The target is a dinitrogenase iron-molybdenum cofactor biosynthesis domain-containing protein from Thermotogae.

Target sequence: MKIAVPVKEKSMNSIPDDRFARAKYFLIYDPETGNEEYIEPDNSVAHGAGPMAVNMLTKKGVDALIAFHLGGNAIQAIEAAGIAFYEAFVGTAKENIDAVLRKRK

Starting nanobody, numbered sequentially along the chain: EVQLVESGGGLVQPGGSLRLSCAASGRTISGYDMGWFRQAPGQEREFVALIYILIGFIDYSDSAKGRFTISRDNAKNTVYLQMNSLKPEDTGVYFCAANPLDDDYEFYWGQGTQVTVSS

This is the structural model for those sequences.
């Protein structure tokens, strides 16, 4: 189960970015392999950023997203993509990921 | 490399309608998320509509919702934008856009077609 978190730094110790679509990076974590992938979004294209970010996560095979909040179009796109949404809490990306993994056991 | 040619722009009165076409060549549109953007003079290019085929989702800007409809015809390799209830604020150059399904952020653009909404 791959988990995405918008983050401010390329680290599991980063706090989640409070911006979803315009996040500095997306962390994509695979708990089965321990692999960490960091995606820097291309902000040079002005478009519907929320659904585009969701589309990118789908292309990466993401199953769950942790973020503080999503806009209305992003919520609809997440539902259409079949990606589970979990609300972030104040803490590191690692703390948020670990909490989600415990909930799914 | 996909090439995109827009057509169907023109001058129309407020409240009128236009149908834009984007003819694609070089590649089939089935390999792309297809969309429309627009640009008014002195402003940045603005999102209008996009079809995300992998997730089965069509996204519209707030200004386009309820008035504009994007559609695609794979047999004709063409994407359309039906624009109804046009307003002077819709004036601008409309660009067809193609985002490859295997690329996150690369867009290919047409040359654009002018839409002018004026009394």
């Amino acid at each position: 189960m791959k988990i995405a978190v918008p983050v401010k730094e390329k680290s599991m110790n980063s706090i989640p970015d409070d911006r979803f679509a315009r996040a500095k990076y997306f962390l994509i974590y695979d708990p089965e392999t321990g692999n960490e992938e960091y995606i820097e979004p291309d902000n040079s294209v002005a478009h519907g950023a929320g659904p585009m970010a969701v589309n990118m996560l789908t292309k990466k095979g993401v199953d769950a997203l942790i973020a503080f909040h999503l806009g209305g179009n992003a919520i609809q796109a997440i539902e259409a993509a079949g990606i589970a949404f979990y609300e972030a809490f104040v803490g590191t990306a690692k703390e948020n990921i670990d909490a989600v993994l415990r909930k799914r056991k | 490399e996909v090439q995109l040619v827009e057509s169907g722009g023109g001058l129309v009165q407020p409240g009128g309608s236009l149908r834009l076409s984007c003819a694609a060549s070089g590649r089939t549109i089935s390999g792309y998320d297809m969309g429309w953007f627009r640009q008014a003079p002195g402003q940045e290019r603005e999102f209008v509509a996009l079809i995300y085929i992998l997730i089965g989702f069509i996204d519209y800007s707030d200004s386009a919702k309820g008035r504009f409809t994007i559609s695609r015809d794979n047999a004709k390799n063409t994407v359309y934008l039906q624009m109804n209830s046009l307003k002077p604020e819709d004036t601008g150059v409309y660009f067809c856009a193609a985002n490859p399904l295997d690329d996150d952020y690369e867009f290919y653009w047409g040359q654009g077609t002018q839409v002018t909404v004026s009394s």

Every structure and binding outcome here comes from prediction, with nothing measured in the laboratory.

The first mutant combines D59F in the binder's CDR2 with Y105S in CDR3. D59 lies against target P51 and hydrogen-bonds to N73, while Y105 rests on target P41, D42 and M52. Predicted affinity falls relative to the starting design. The mutant has no reliable placement on the target. Losing either the hydrogen bond or the ring could be responsible, and the starting sequence remains the working design.

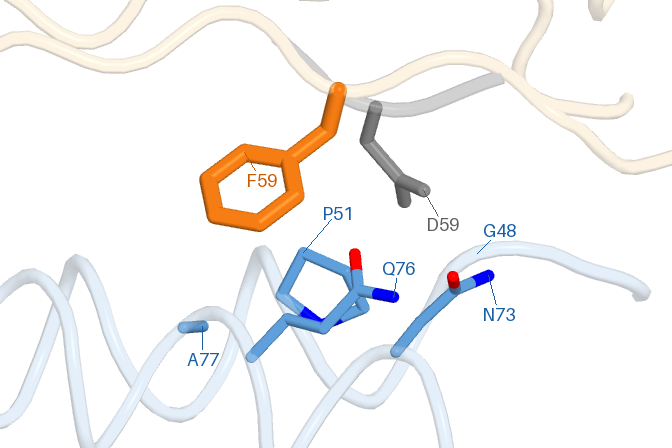
D59F near target P51, N73 and Q76, with the old side chain in gray, the new one in orange and target residues in blue. In every panel, a dashed line is a polar contact in that particular model; the text goes by what most predictions agree on, which may be fewer bonds.

Y52Q is paired with Y105D. In CDR2, Y52 covers target P51, M52 and N55 and hydrogen-bonds to the M52 backbone, so both replaced tyrosines touch the same methionine. The mutant's modelled hold on the target is much weaker, and no dependable pose emerges. Removing two rings probably strips cover from M52, although the effects cannot be separated. Neither substitution is kept.

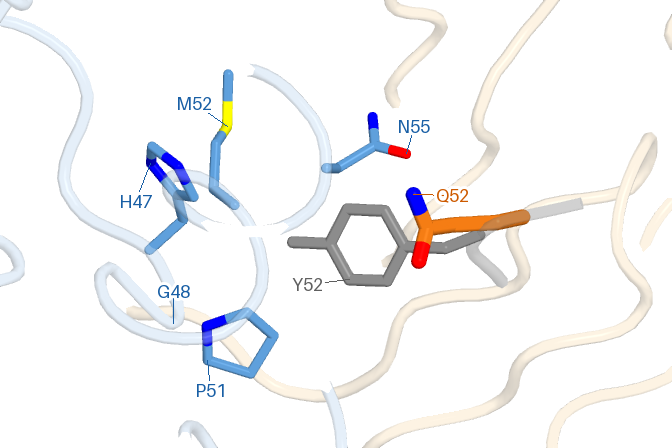
Y52Q near target P51, M52 and N55, with the mutant overlaid on the earlier design's pose.

N99L and D103S both alter CDR3, where N99 only grazes target K59 and D103 hydrogen-bonds to it through the backbone. Predicted binding improves, and this becomes the working design. S103 preserves the backbone bond, and L99 lightly touches target N55 and K59. Leucine may suit the partly nonpolar surroundings, but the contacts change too little to explain the gain or assign it to either substitution.

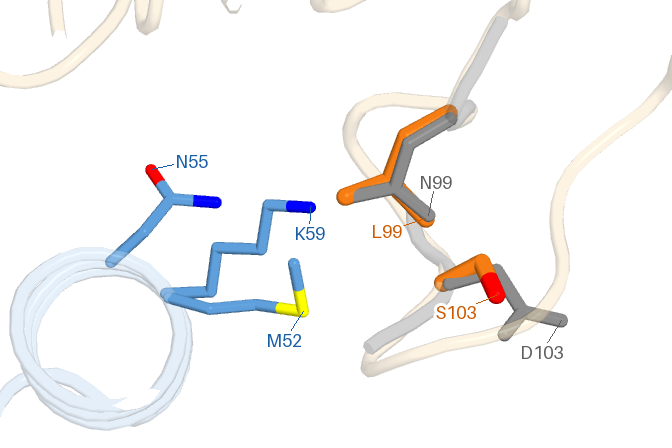
N99L and D103S beside target M52, N55 and K59.

P100G and F107V replace a CDR3 proline whose backbone bonds to target K59 and a phenylalanine that sits on target M52. By the model's reckoning, this mutant is a far weaker binder than the working design. Its position on the target is uncertain. Glycine may loosen the loop, and valine may fall short of the methionine. Both are dropped.

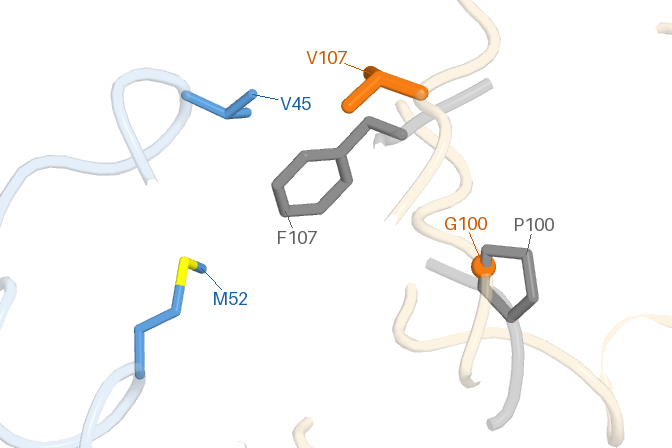
F107V and P100G, with target V45 and M52.

Y105F removes the hydroxyl from a ring that now contacts target P41, D42, M52 and M56. It yields a binder predicted to grip about as firmly as the working design. F105 stays on P41 and D42 but loses both methionines, suggesting that the ring against this target loop matters more than the hydroxyl. Tyrosine is retained.

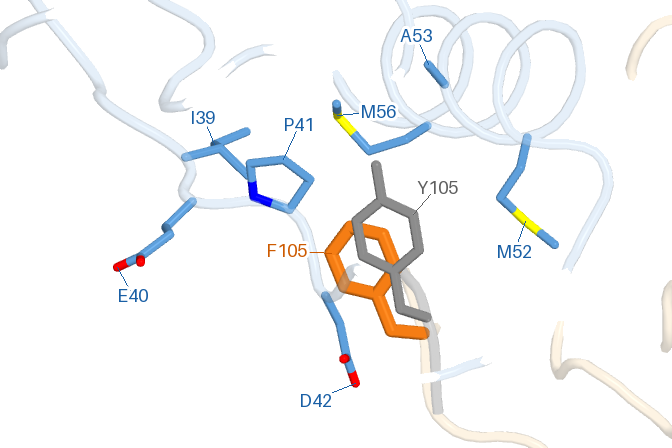
Y105F among target P41, D42, M52 and M56.

Y52W and F57L change two CDR2 rings: Y52 lies on target P51, M52 and N55, and F57 on target P51, Q76, A77 and A80. With these substitutions, computed affinity drops sharply. The complex cannot be placed with confidence. Enlarging one side chain while shrinking the other may upset their shared fit around P51, and the pair is discarded.

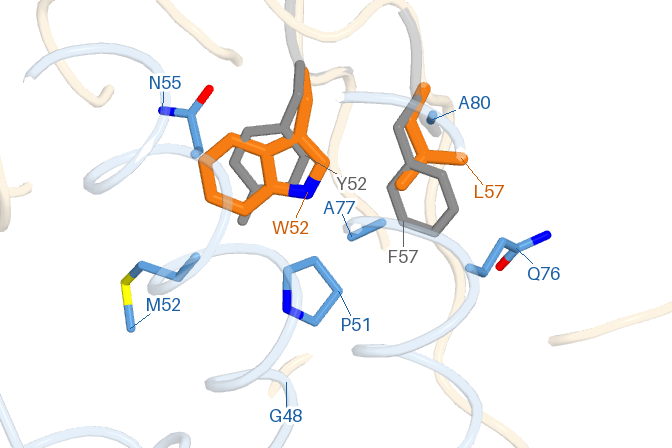
Y52W and F57L around target P51, M52, N55, Q76 and A77.

D33L replaces a CDR1 aspartate that hydrogen-bonds to target N55 and, in the working design, forms a salt bridge with K59. Predicted affinity falls steeply, and the model finds no convincing pose. Leucine can make neither interaction, which points to D33 as a polar anchor for this target helix. Aspartate stays.

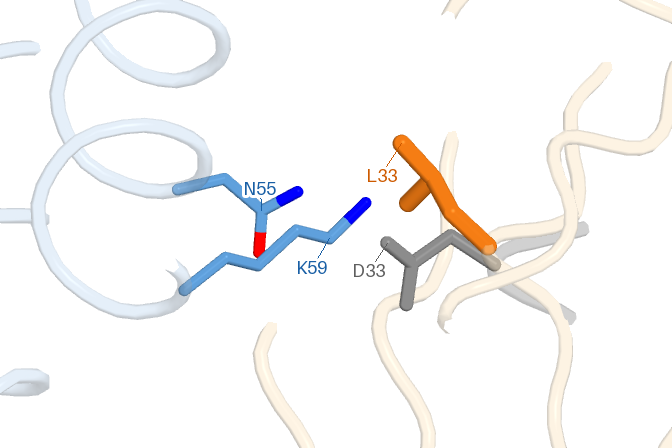
D33L beside target N55 and K59, with the mutant overlaid on the earlier design's pose.

S103E restores a negative charge at a CDR3 position whose backbone bonds to target K59. The predicted hold on the target is essentially unchanged. E103 makes the same bond and adds no salt bridge. Aspartate, serine and glutamate all support this contact, so the side chain seems secondary here. The working design keeps serine.

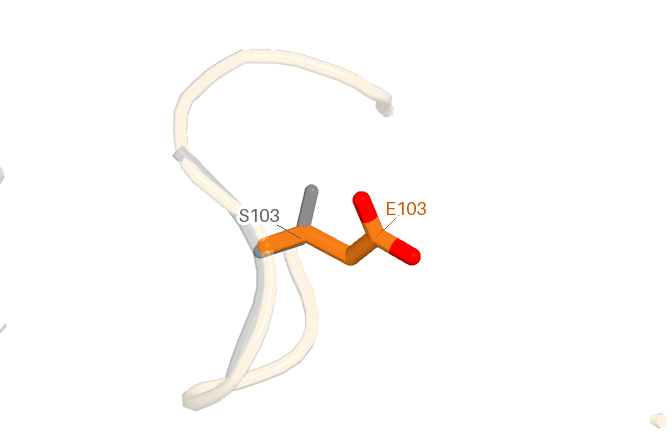
S103E, with no target residue near enough to be drawn.

D102T changes a CDR3 residue that has no consistent contact with the target. Modelled binding improves, and the substitution is carried forward. T102 makes no lasting contact either, but binder L99 now meets target M52, and framework W109 meets target V45. The benefit is probably indirect, perhaps because removing a charge or adding a branched side chain resettles this acidic loop.

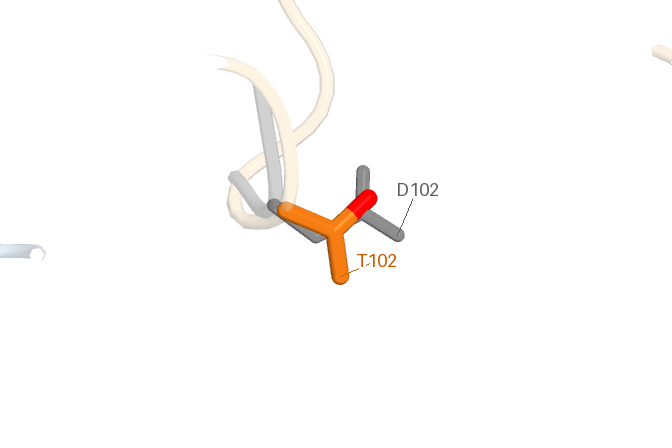
D102T, with no target residue near enough to be drawn.

L54M places a longer, more flexible side chain in CDR2, where leucine just brushes target T58 and K59. By the model's reckoning, the mutant is about as good a binder as the working design. M54 sits more fully against both residues, so extra contact at this spot appears to be worth little. Leucine remains.

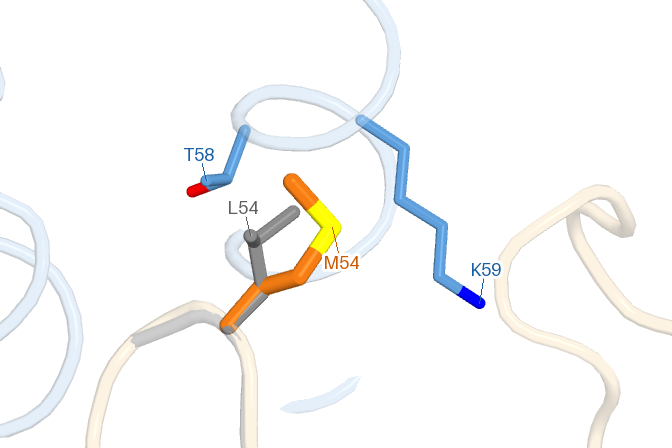
L54M beside target T58 and K59.

D104Y replaces a CDR3 aspartate that touches target M56 and forms a salt bridge with K60. The resulting binder is predicted to grip more firmly, and it becomes the working design. Y104 lies against M56, K59 and K60 and hydrogen-bonds to K60. Covering the methionine and the hydrocarbon stems of the lysines seems to be worth more than the charge pair, which probably has to compete with water.

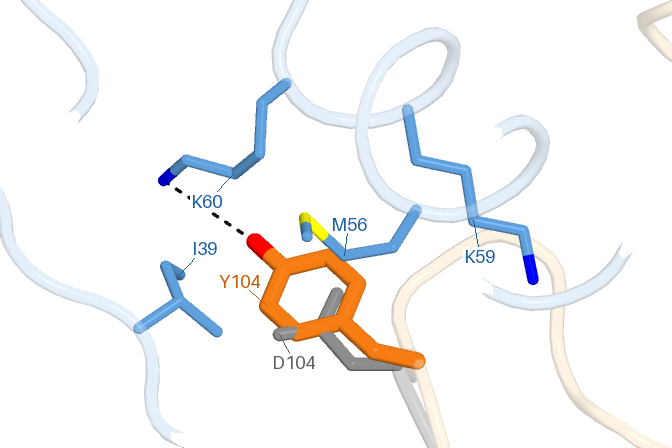
D104Y among target I39, M56, K59 and K60.

Y105E puts a carboxylate in place of the ring on target P41, D42, M52 and M56. With this substitution, computed affinity falls. E105 hydrogen-bonds to the D42 backbone but brings like charges together and gives up the ring's packing. Binder F57 also loses target A80, and Y104 loses both its K59 contact and its bond to K60. Repulsion and lost cover are plausible causes, consistent with phenylalanine being tolerated, and Y105 stays.

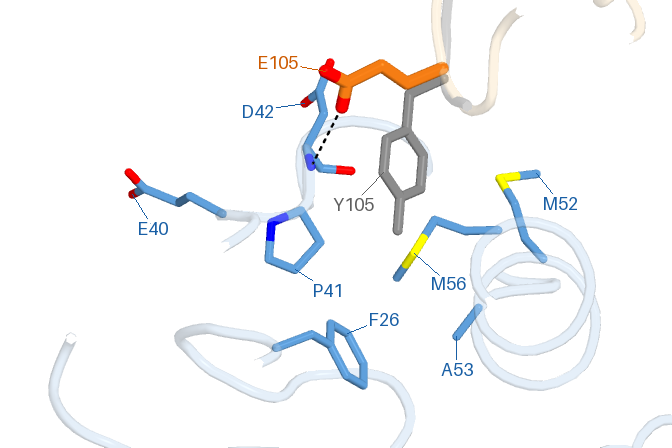
Y105E among target E40, P41, D42, M52 and M56.

F57L is now tested alone, replacing the ring on target P51, Q76, A77 and A80. Predicted affinity stays about level. L57 keeps only Q76 and A77, while binder D59 loses its bond to target N73 and W109 leaves V45. In exchange, binder Y52 bonds to the M52 backbone and I55 gains target V54 and N55. These shifts may offset one another, and F57 is retained.

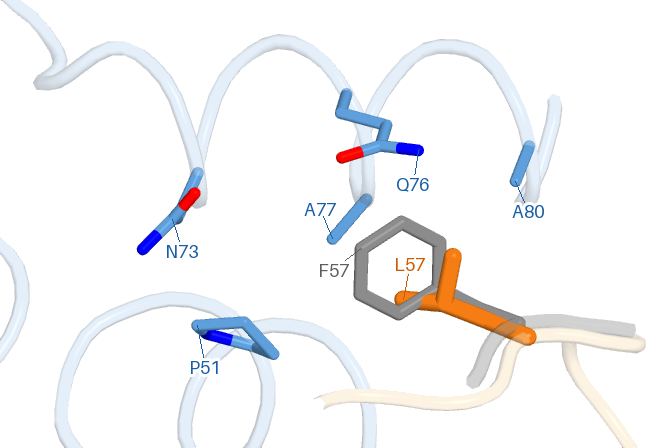
F57L near target P51, Q76, A77 and A80.

Y104L replaces the tyrosine that covers target M56, K59 and K60 and hydrogen-bonds to K60. The modelled hold on the target is stronger, and this mutant becomes the working design. L104 gives up the bond but keeps all three packing partners and adds target I39, while binder Y105 loses M56. The progression from aspartate through tyrosine to leucine suggests that this site rewards nonpolar fit over polar pairing with K60.

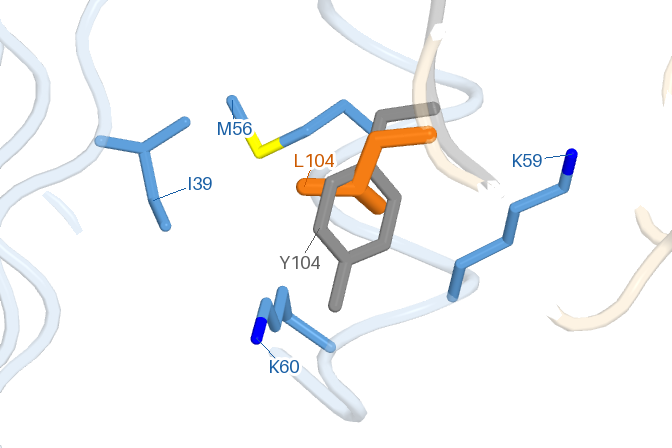
Y104L among target I39, M56, K59 and K60.

P100E replaces the CDR3 proline whose backbone bonds to target K59. Predicted binding is impaired. The backbone bond survives, and binder Y105 and F107 gain target V45, but framework F37 loses V45 and L104 loses K60. Proline may hold the loop in a useful shape, which would also fit the result for the mutant containing P100G. It stays in place.

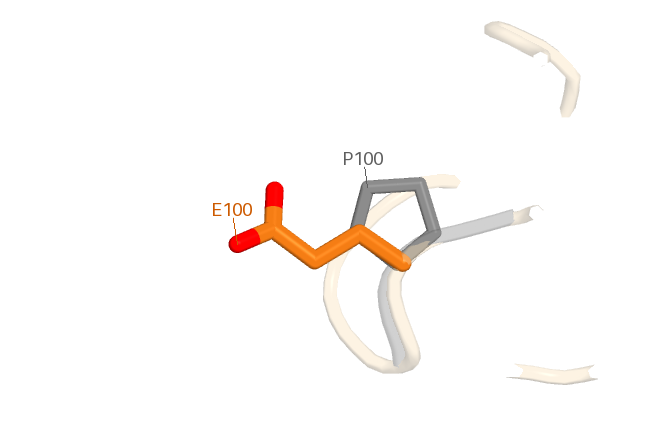
P100E, with no target residue near enough to be drawn.

Y52W is tested alone, enlarging the ring on target P51, M52 and N55. By the model's reckoning, the mutant is a weaker binder than the working design. W52 touches the same residues, but binder D33 loses its bond to N55, and I55 trades target T58 for V54, N55 and A80. The larger ring probably displaces its neighbors. It may also have contributed to the decline when paired with F57L, though that was in an earlier design. Tyrosine is kept.

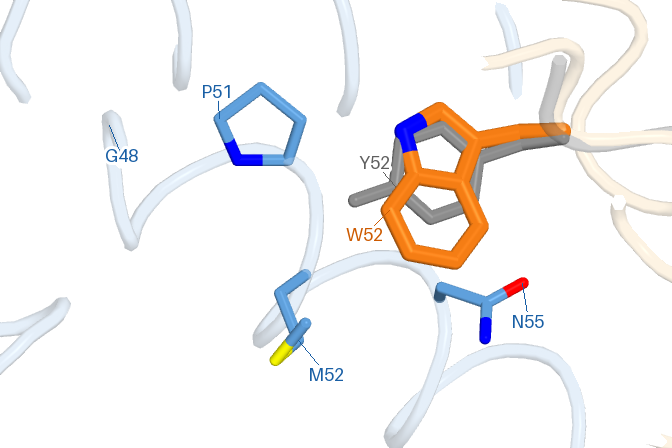
Y52W near target G48, P51, M52 and N55.

The best design overall is the one reached with Y104L, which differs from the start by N99L, D102T, D103S and D104L, all in CDR3. It is predicted to bind far better than the starting nanobody, with a confidently modelled interface.

Final sequence: EVQLVESGGGLVQPGGSLRLSCAASGRTISGYDMGWFRQAPGQEREFVALIYILIGFIDYSDSAKGRFTISRDNAKNTVYLQMNSLKPEDTGVYFCAALPLTSLYEFYWGQGTQVTVSS

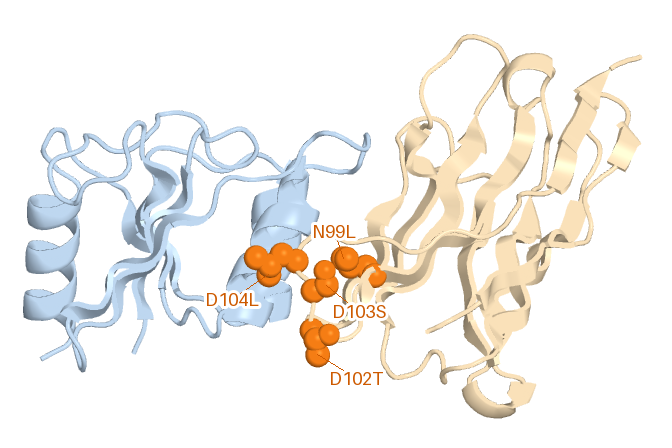
The final complex, with the target in pale blue, the binder in pale orange and side chains that differ from the start as orange spheres.

The predictions favor a binder that covers the target helix from P51 to K60 with mostly nonpolar side chains and a well-placed polar anchor. That anchor is binder D33, paired with target N55 and K59. Position 52 does better with tyrosine than tryptophan over target P51, M52 and N55. Position 104 does best with leucine, of the residues tried, against target I39, M56, K59 and K60. Position 105 favors an aromatic ring on target P41 and D42, with the hydroxyl optional.

Within CDR3, the models also prefer proline at 100 and threonine over aspartate at 102, probably for loop shape. Binder L99 and F107 add cover on target M52, and framework F37, F47 and W109 meet the target loop from V45 to G48, though none of these is tested alone. There is some latitude elsewhere, with methionine tolerated at 54, leucine at 57 and glutamate at 103.

The predictions argue against making position 33 nonpolar, enlarging 52, replacing the proline at 100 or placing an acid at 105 beside target D42. They also give no reason to add acids to CDR3 simply because target lysines are nearby, since the favored design has three fewer acidic residues in that loop than the start.